Interviewer: Which surface of the target, a phage tail assembly protein from Acidaminococcus, does this 80-residue minibinder cover?

The target sequence is: MAKKELDTVQNSAAEVEENVVVLHKPLADGTDKLVLDFERINGRTLISCEKQARKLDPAITVLALSQVYQALVAGAATNLKYDEVLNLSGKDFTALCLKAQGFLLQ

The starting binder is: NSSSLDRSKERKIAKELFKLVQRYLKELEKNKKDSKKIKKLKKKLKKEVEKIIKKYDVTDEKVIKEIYDNTDRYVDNVLN

The two are predicted to dock like this:
């Protein structure tokens, strides 16, 4: 009954969206998907993103849970500015933040 | 030992929240127009978050607030 459905859901979640976000609302230039290139993210980038995140949100308590930090890392991985990430739909913004969180938690 | 959350513990909590949030956001989005199911899913999600807080013995109120606020922000972003 539920076991096959749970396995199917887990496979779909793990398989399809690894480093790509298909946008619900395309960018102004017509771009309809974003590829997150985490290979370009090095230690300097992570430190820079943390410094910027704490400047933008001085109240950060747990960095690993900060959507500001996640959005900055996602922006670096997609070559988008922070404001461009913030202008995405709520669903697309959330998808990017979750991708970045998954990378940061490895 | 430390009165707040250490780095290893923070990372484990974040990993569990990441998996939990992903599961529930998919269900919330699927059922977006069913207000009864949304209310039930939100309530169940909060109970699961509470279980994680207890599992790791999180007592710092600022950390507890951030855990719930982080979860609420993801939910609000998907439903709105």

Designer: Binder helices 1 and 3 cover a largely hydrophobic patch formed by target V62, L65, L98 and L105, with glutamines alongside. Every structure and binding effect here is computed rather than measured.

Interviewer: The first step changes the binder from R to L at position 11 and E to H at position 66. Which way does that push binding?

Designer: R11, in helix 1, hydrogen-bonds to the target backbone from L104 to Q106, while E66, in helix 3, rests on target T61. Predicted binding goes sharply downward. H66 hydrogen-bonds to target T61 and V62, but L11 makes no lasting contact. Losing the arginine's bonds may be the cost, though neither mutation is isolated.

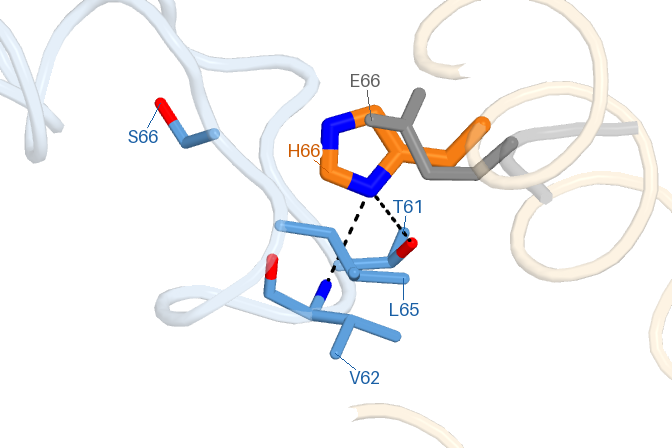
E to H at position 66, with the old side chain gray, the new one orange, and target T61, V62, L65 and S66 blue. In every panel, a dashed line is a polar contact in that particular model; the description keeps to bonds found in a majority of the models.

Interviewer: Can E to L at position 10 out-bind the parent sequence, the best design so far?

Designer: E10, in helix 1, lies against target V62. The variant falls short in the prediction. Leucine keeps that contact, but neighboring binder R11 loses its bonds to the backbone of target L105 and Q106, which may contribute.

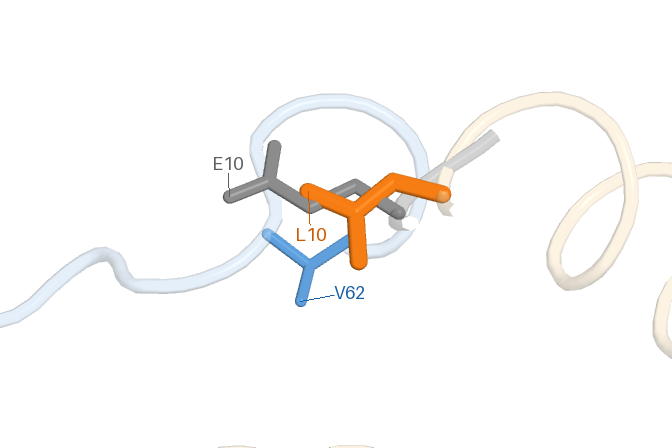
E to L at position 10, beside target V62.

Interviewer: Should K to S at position 26, together with I to V at position 67, be avoided?

Designer: K26, in helix 1, has no stable target contact, and I67, in helix 3, grazes target L65. Yes, predicted binding drops steeply. Valine still grazes that leucine, while binder F18 loses target L98. The pair may unsettle the helices, but I can't apportion blame.

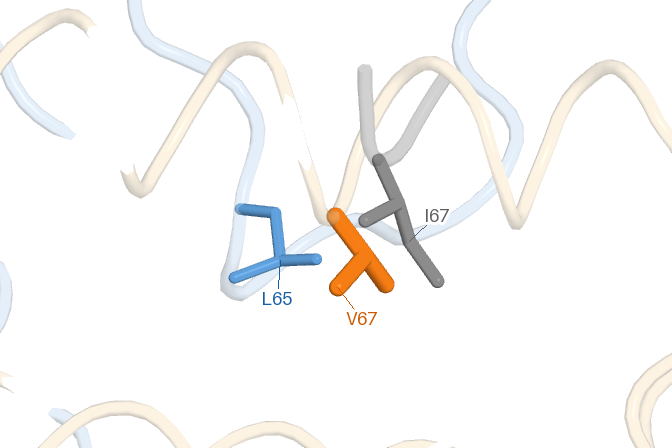
I to V at position 67, near target L65.

Interviewer: How would you classify N to S at position 1 plus K to A at position 32?

Designer: Both are loop residues with no lasting hold on the target. The pair is predicted to enhance affinity and joins the parent sequence. Neither new residue engages the target, though binder Y74 gains a hydrogen bond to target Q101 and leaves target C97. The contacts offer no clear explanation.

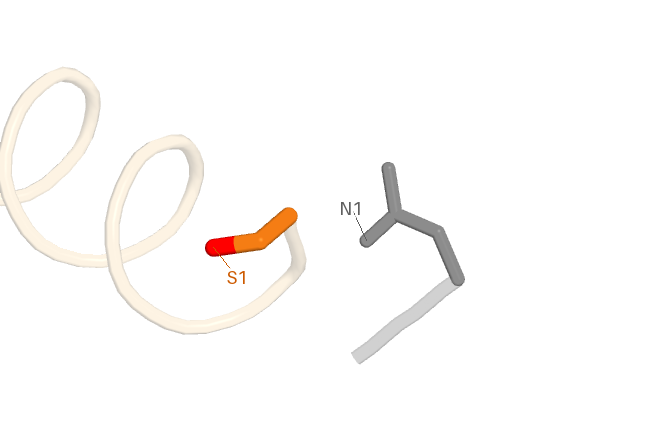
N to S at position 1, with the old binder laid onto the new pose and no target residue close enough to draw.

Interviewer: Does K to R at position 46 improve binding, or is it a liability?

Designer: K46 sits in helix 2, off the interface. The mutation is predicted to be neutral, so lysine stays. Arginine keeps the charge and doesn't engage the target either, which probably explains it.

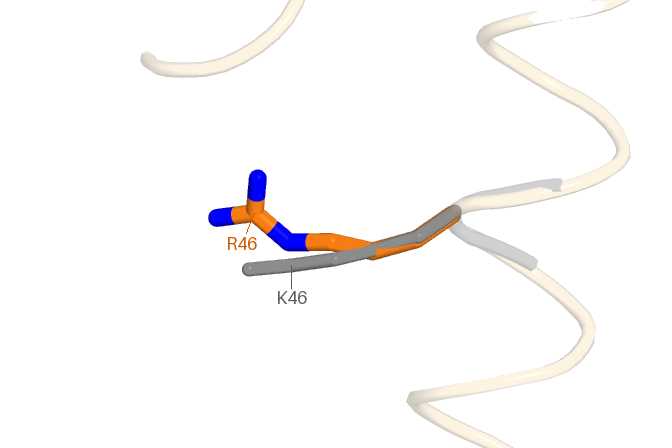
K to R at position 46, with no target residue close enough to draw.

Interviewer: If the parent sequence acquires L to M at position 25, where does binding move?

Designer: L25, in helix 1, only brushes target T94 and L98. Modelled binding moves far downward, although methionine sits more fully against both. The contacts don't explain the loss; perhaps leucine better supports the binder's own fold.

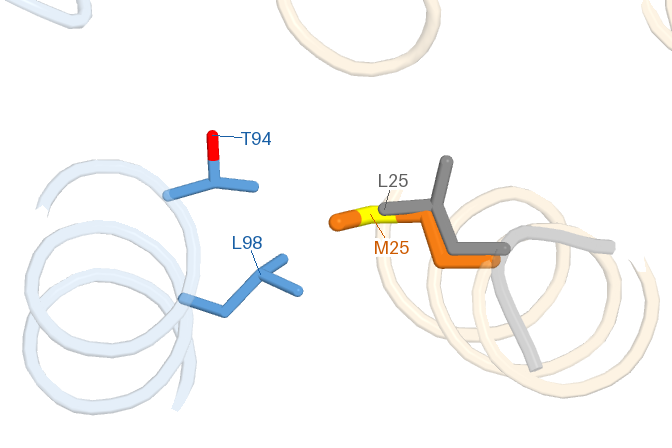
L to M at position 25, near target T94 and L98.

Interviewer: In which direction does A to V at position 14 push binding?

Designer: A14, in helix 1, touches target L105. Predicted binding goes upward, and valine is carried forward. It reaches target A64 and L65 as well, so its extra methyl groups probably fill hydrophobic space that alanine leaves open.

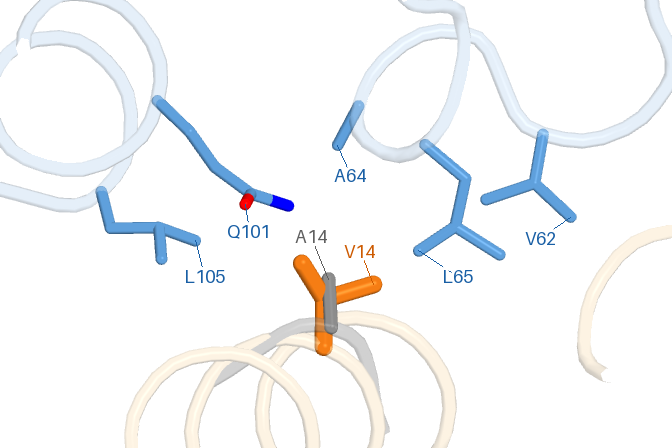
A to V at position 14, among target V62, A64, L65, Q101 and L105.

Interviewer: Can Y to R at position 74 out-bind this parent sequence?

Designer: Y74, in helix 3, lies against target Q67, T94 and L98 and hydrogen-bonds to target Q70 and Q101. Yes, the variant is predicted to bind better, and it becomes the parent sequence. Arginine keeps those partners except Q67. Its flexible stem may cover the nonpolar surface while its tip meets the glutamines at better angles.

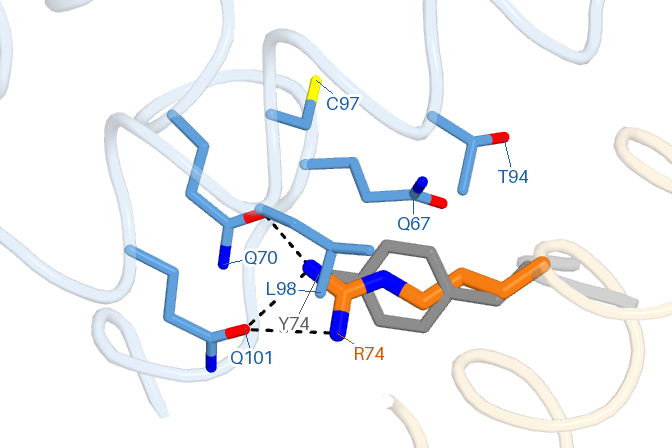
Y to R at position 74, among target Q67, Q70, T94, C97, L98 and Q101.

Interviewer: Should R to H at position 11, with I to T at position 38, be avoided?

Designer: R11 now bonds to the backbone of target L105 and Q106; I38, in helix 2, is off the interface. Not necessarily: the pair is computed to be neutral, though it isn't kept. Histidine still touches target L105 and bonds to its backbone, which may suffice, and threonine stays uninvolved.

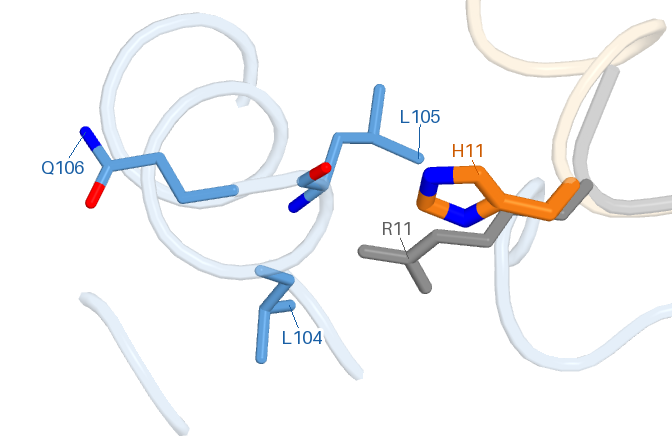
R to H at position 11, beside target L104, L105 and Q106.

Interviewer: Is K to R at position 42 affinity-enhancing, affinity-reducing or neutral?

Designer: K42, in helix 2, has no regular target partner. The prediction is neutral, and lysine remains. Arginine finds no partner either, so the target presumably sees little difference.

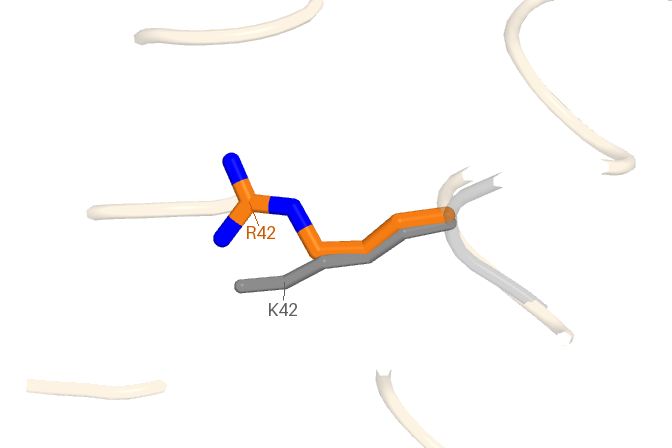
K to R at position 42, with no target residue near enough to show.

Interviewer: Is L to P at position 25 an improvement or a liability?

Designer: This is the leucine that skims target T94 and L98. The mutation is a predicted liability. Proline skims only L98, and binder Q22 and R74 lose some packing. Proline tends to distort helices, so this again suggests that leucine supports the fold.

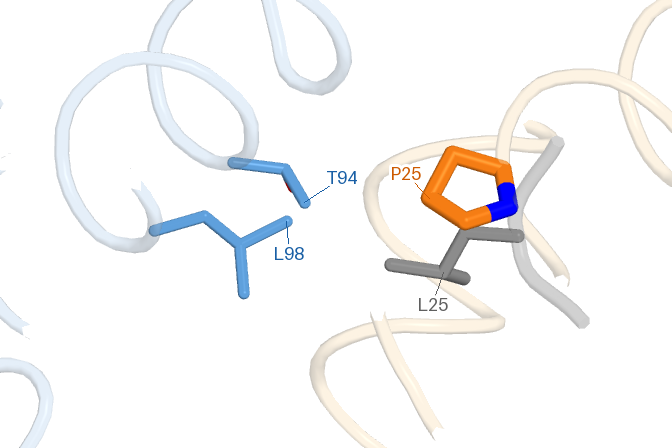
L to P at position 25, near target T94 and L98.

Interviewer: Suppose the parent sequence takes N to L at position 70. Where would binding go?

Designer: N70, in helix 3, hydrogen-bonds to the backbone of target L65. Predicted binding stays about flat, so asparagine is retained. Leucine gives up the bond but nestles against target L65 and Q67, plausibly an even trade.

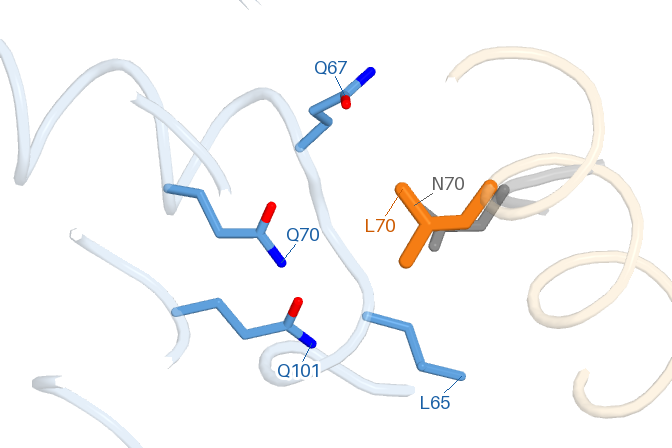
N to L at position 70, with target L65, Q67, Q70 and Q101.

Interviewer: Which way does E to L at position 10 push binding in the current parent sequence?

Designer: E10 still leans on target V62. Computed binding stays put, and glutamate remains. Leucine makes the same contact, this time leaving the bonds of binder R11 intact, which may be why the earlier penalty disappears.

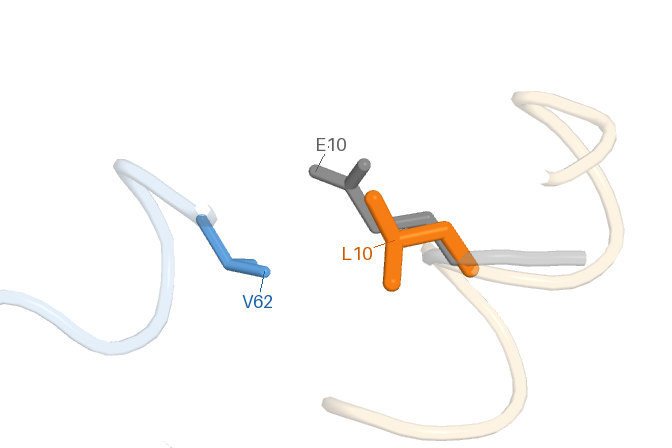
E to L at position 10, next to target V62.

Interviewer: Can E to D at position 29 beat the parent sequence?

Designer: E29, in helix 1, has no persistent target contact at this stage. No, it ties in the prediction and isn't adopted. Aspartate forms a salt bridge with target K91, but competition from water may leave little net gain.

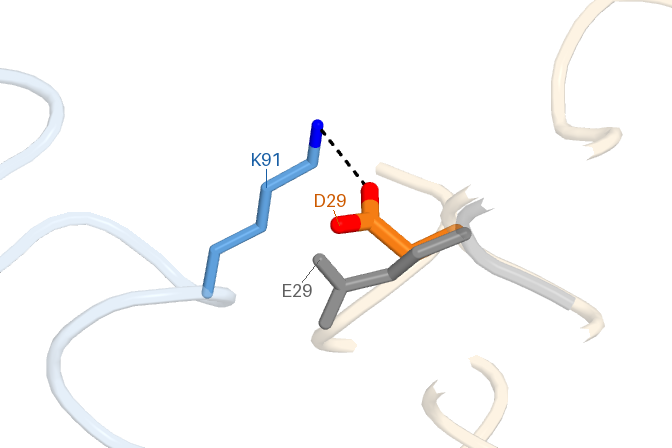
E to D at position 29, near target K91.

Interviewer: Should we avoid V to T at position 14 combined with F to E at position 18?

Designer: In helix 1, V14 meets target A64, L65 and L105, and F18 covers target L98, Q101, G102 and L105. Yes, expected binding drops heavily. Threonine loses target L65; glutamate bonds to the backbone of target G102 but abandons L98 and L105. Polar groups probably suit these leucines poorly, though the step can't separate the mutations.

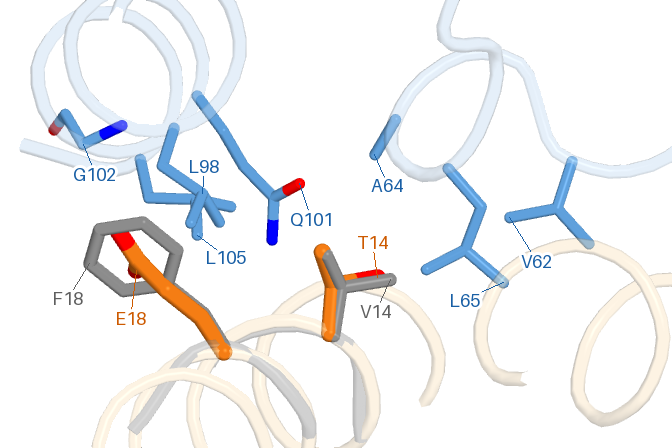
V to T at position 14 and F to E at position 18, with the old binder laid onto the new pose, among target residues including A64, L65, L98 and L105.

Interviewer: How would you classify R to L at position 74?

Designer: R74 bonds to target Q70 and Q101 and lies across target T94 and L98. The mutation is predicted to reduce affinity. Leucine only grazes target Q67 and T94, and probably lacks the reach and polar tip that tyrosine and arginine share.

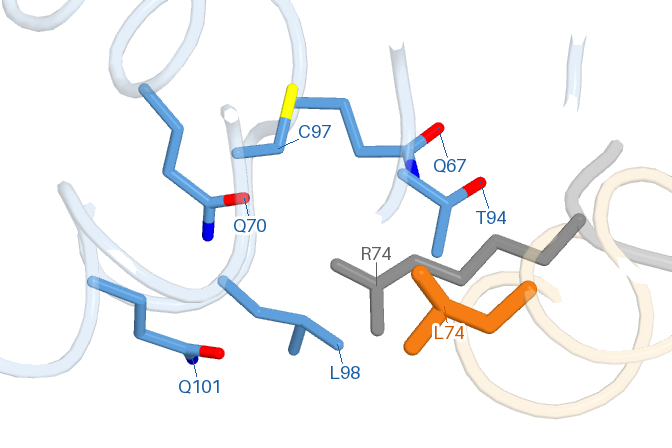
R to L at position 74, among target Q67, Q70, T94, C97, L98 and Q101.

Interviewer: Does R to H at position 11, on its own, help or hurt?

Designer: R11 holds the backbone of target L105 and Q106. The modelled effect is neutral, so arginine stays. Histidine again keeps the packing and backbone bond at target L105, suggesting that arginine itself isn't essential.

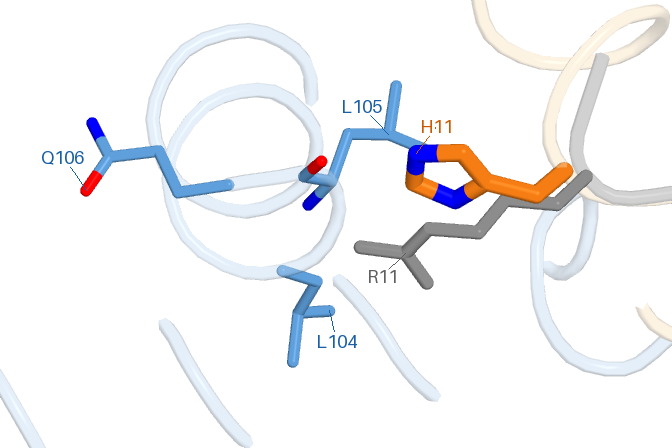
R to H at position 11, with target L104, L105 and Q106.

Interviewer: Which design comes out best overall?

Designer: The one carrying N to S at position 1, A to V at position 14, K to A at position 32 and Y to R at position 74. It is predicted to bind far better than the start, with a confidently modelled interface.

Its sequence is: SSSSLDRSKERKIVKELFKLVQRYLKELEKNAKDSKKIKKLKKKLKKEVEKIIKKYDVTDEKVIKEIYDNTDRRVDNVLN

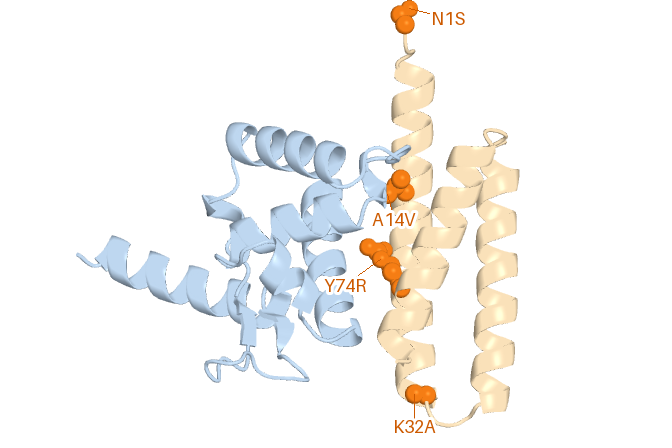
The final complex, with the target pale blue, the binder pale orange, and side chains that differ from the start as orange spheres.

Interviewer: So what does this target want from a binder?

Designer: The predictions favor a hydrophobic center, with binder V14 and F18 covering target L65, L98 and L105, flanked by binder V63 and V78 on target V62 and T94. Position 74 does best with a long side chain whose polar tip reaches target Q70 and Q101: arginine ahead of both tyrosine and leucine. At position 11, arginine or histidine can bond to the target's terminal backbone. Binder E66 holds the target loop at T61 and V62, and position 70 accepts asparagine or leucine.

They disfavor making positions 14 and 18 polar together, or replacing binder L25 with methionine or proline. Added contact alone doesn't guarantee better predicted binding.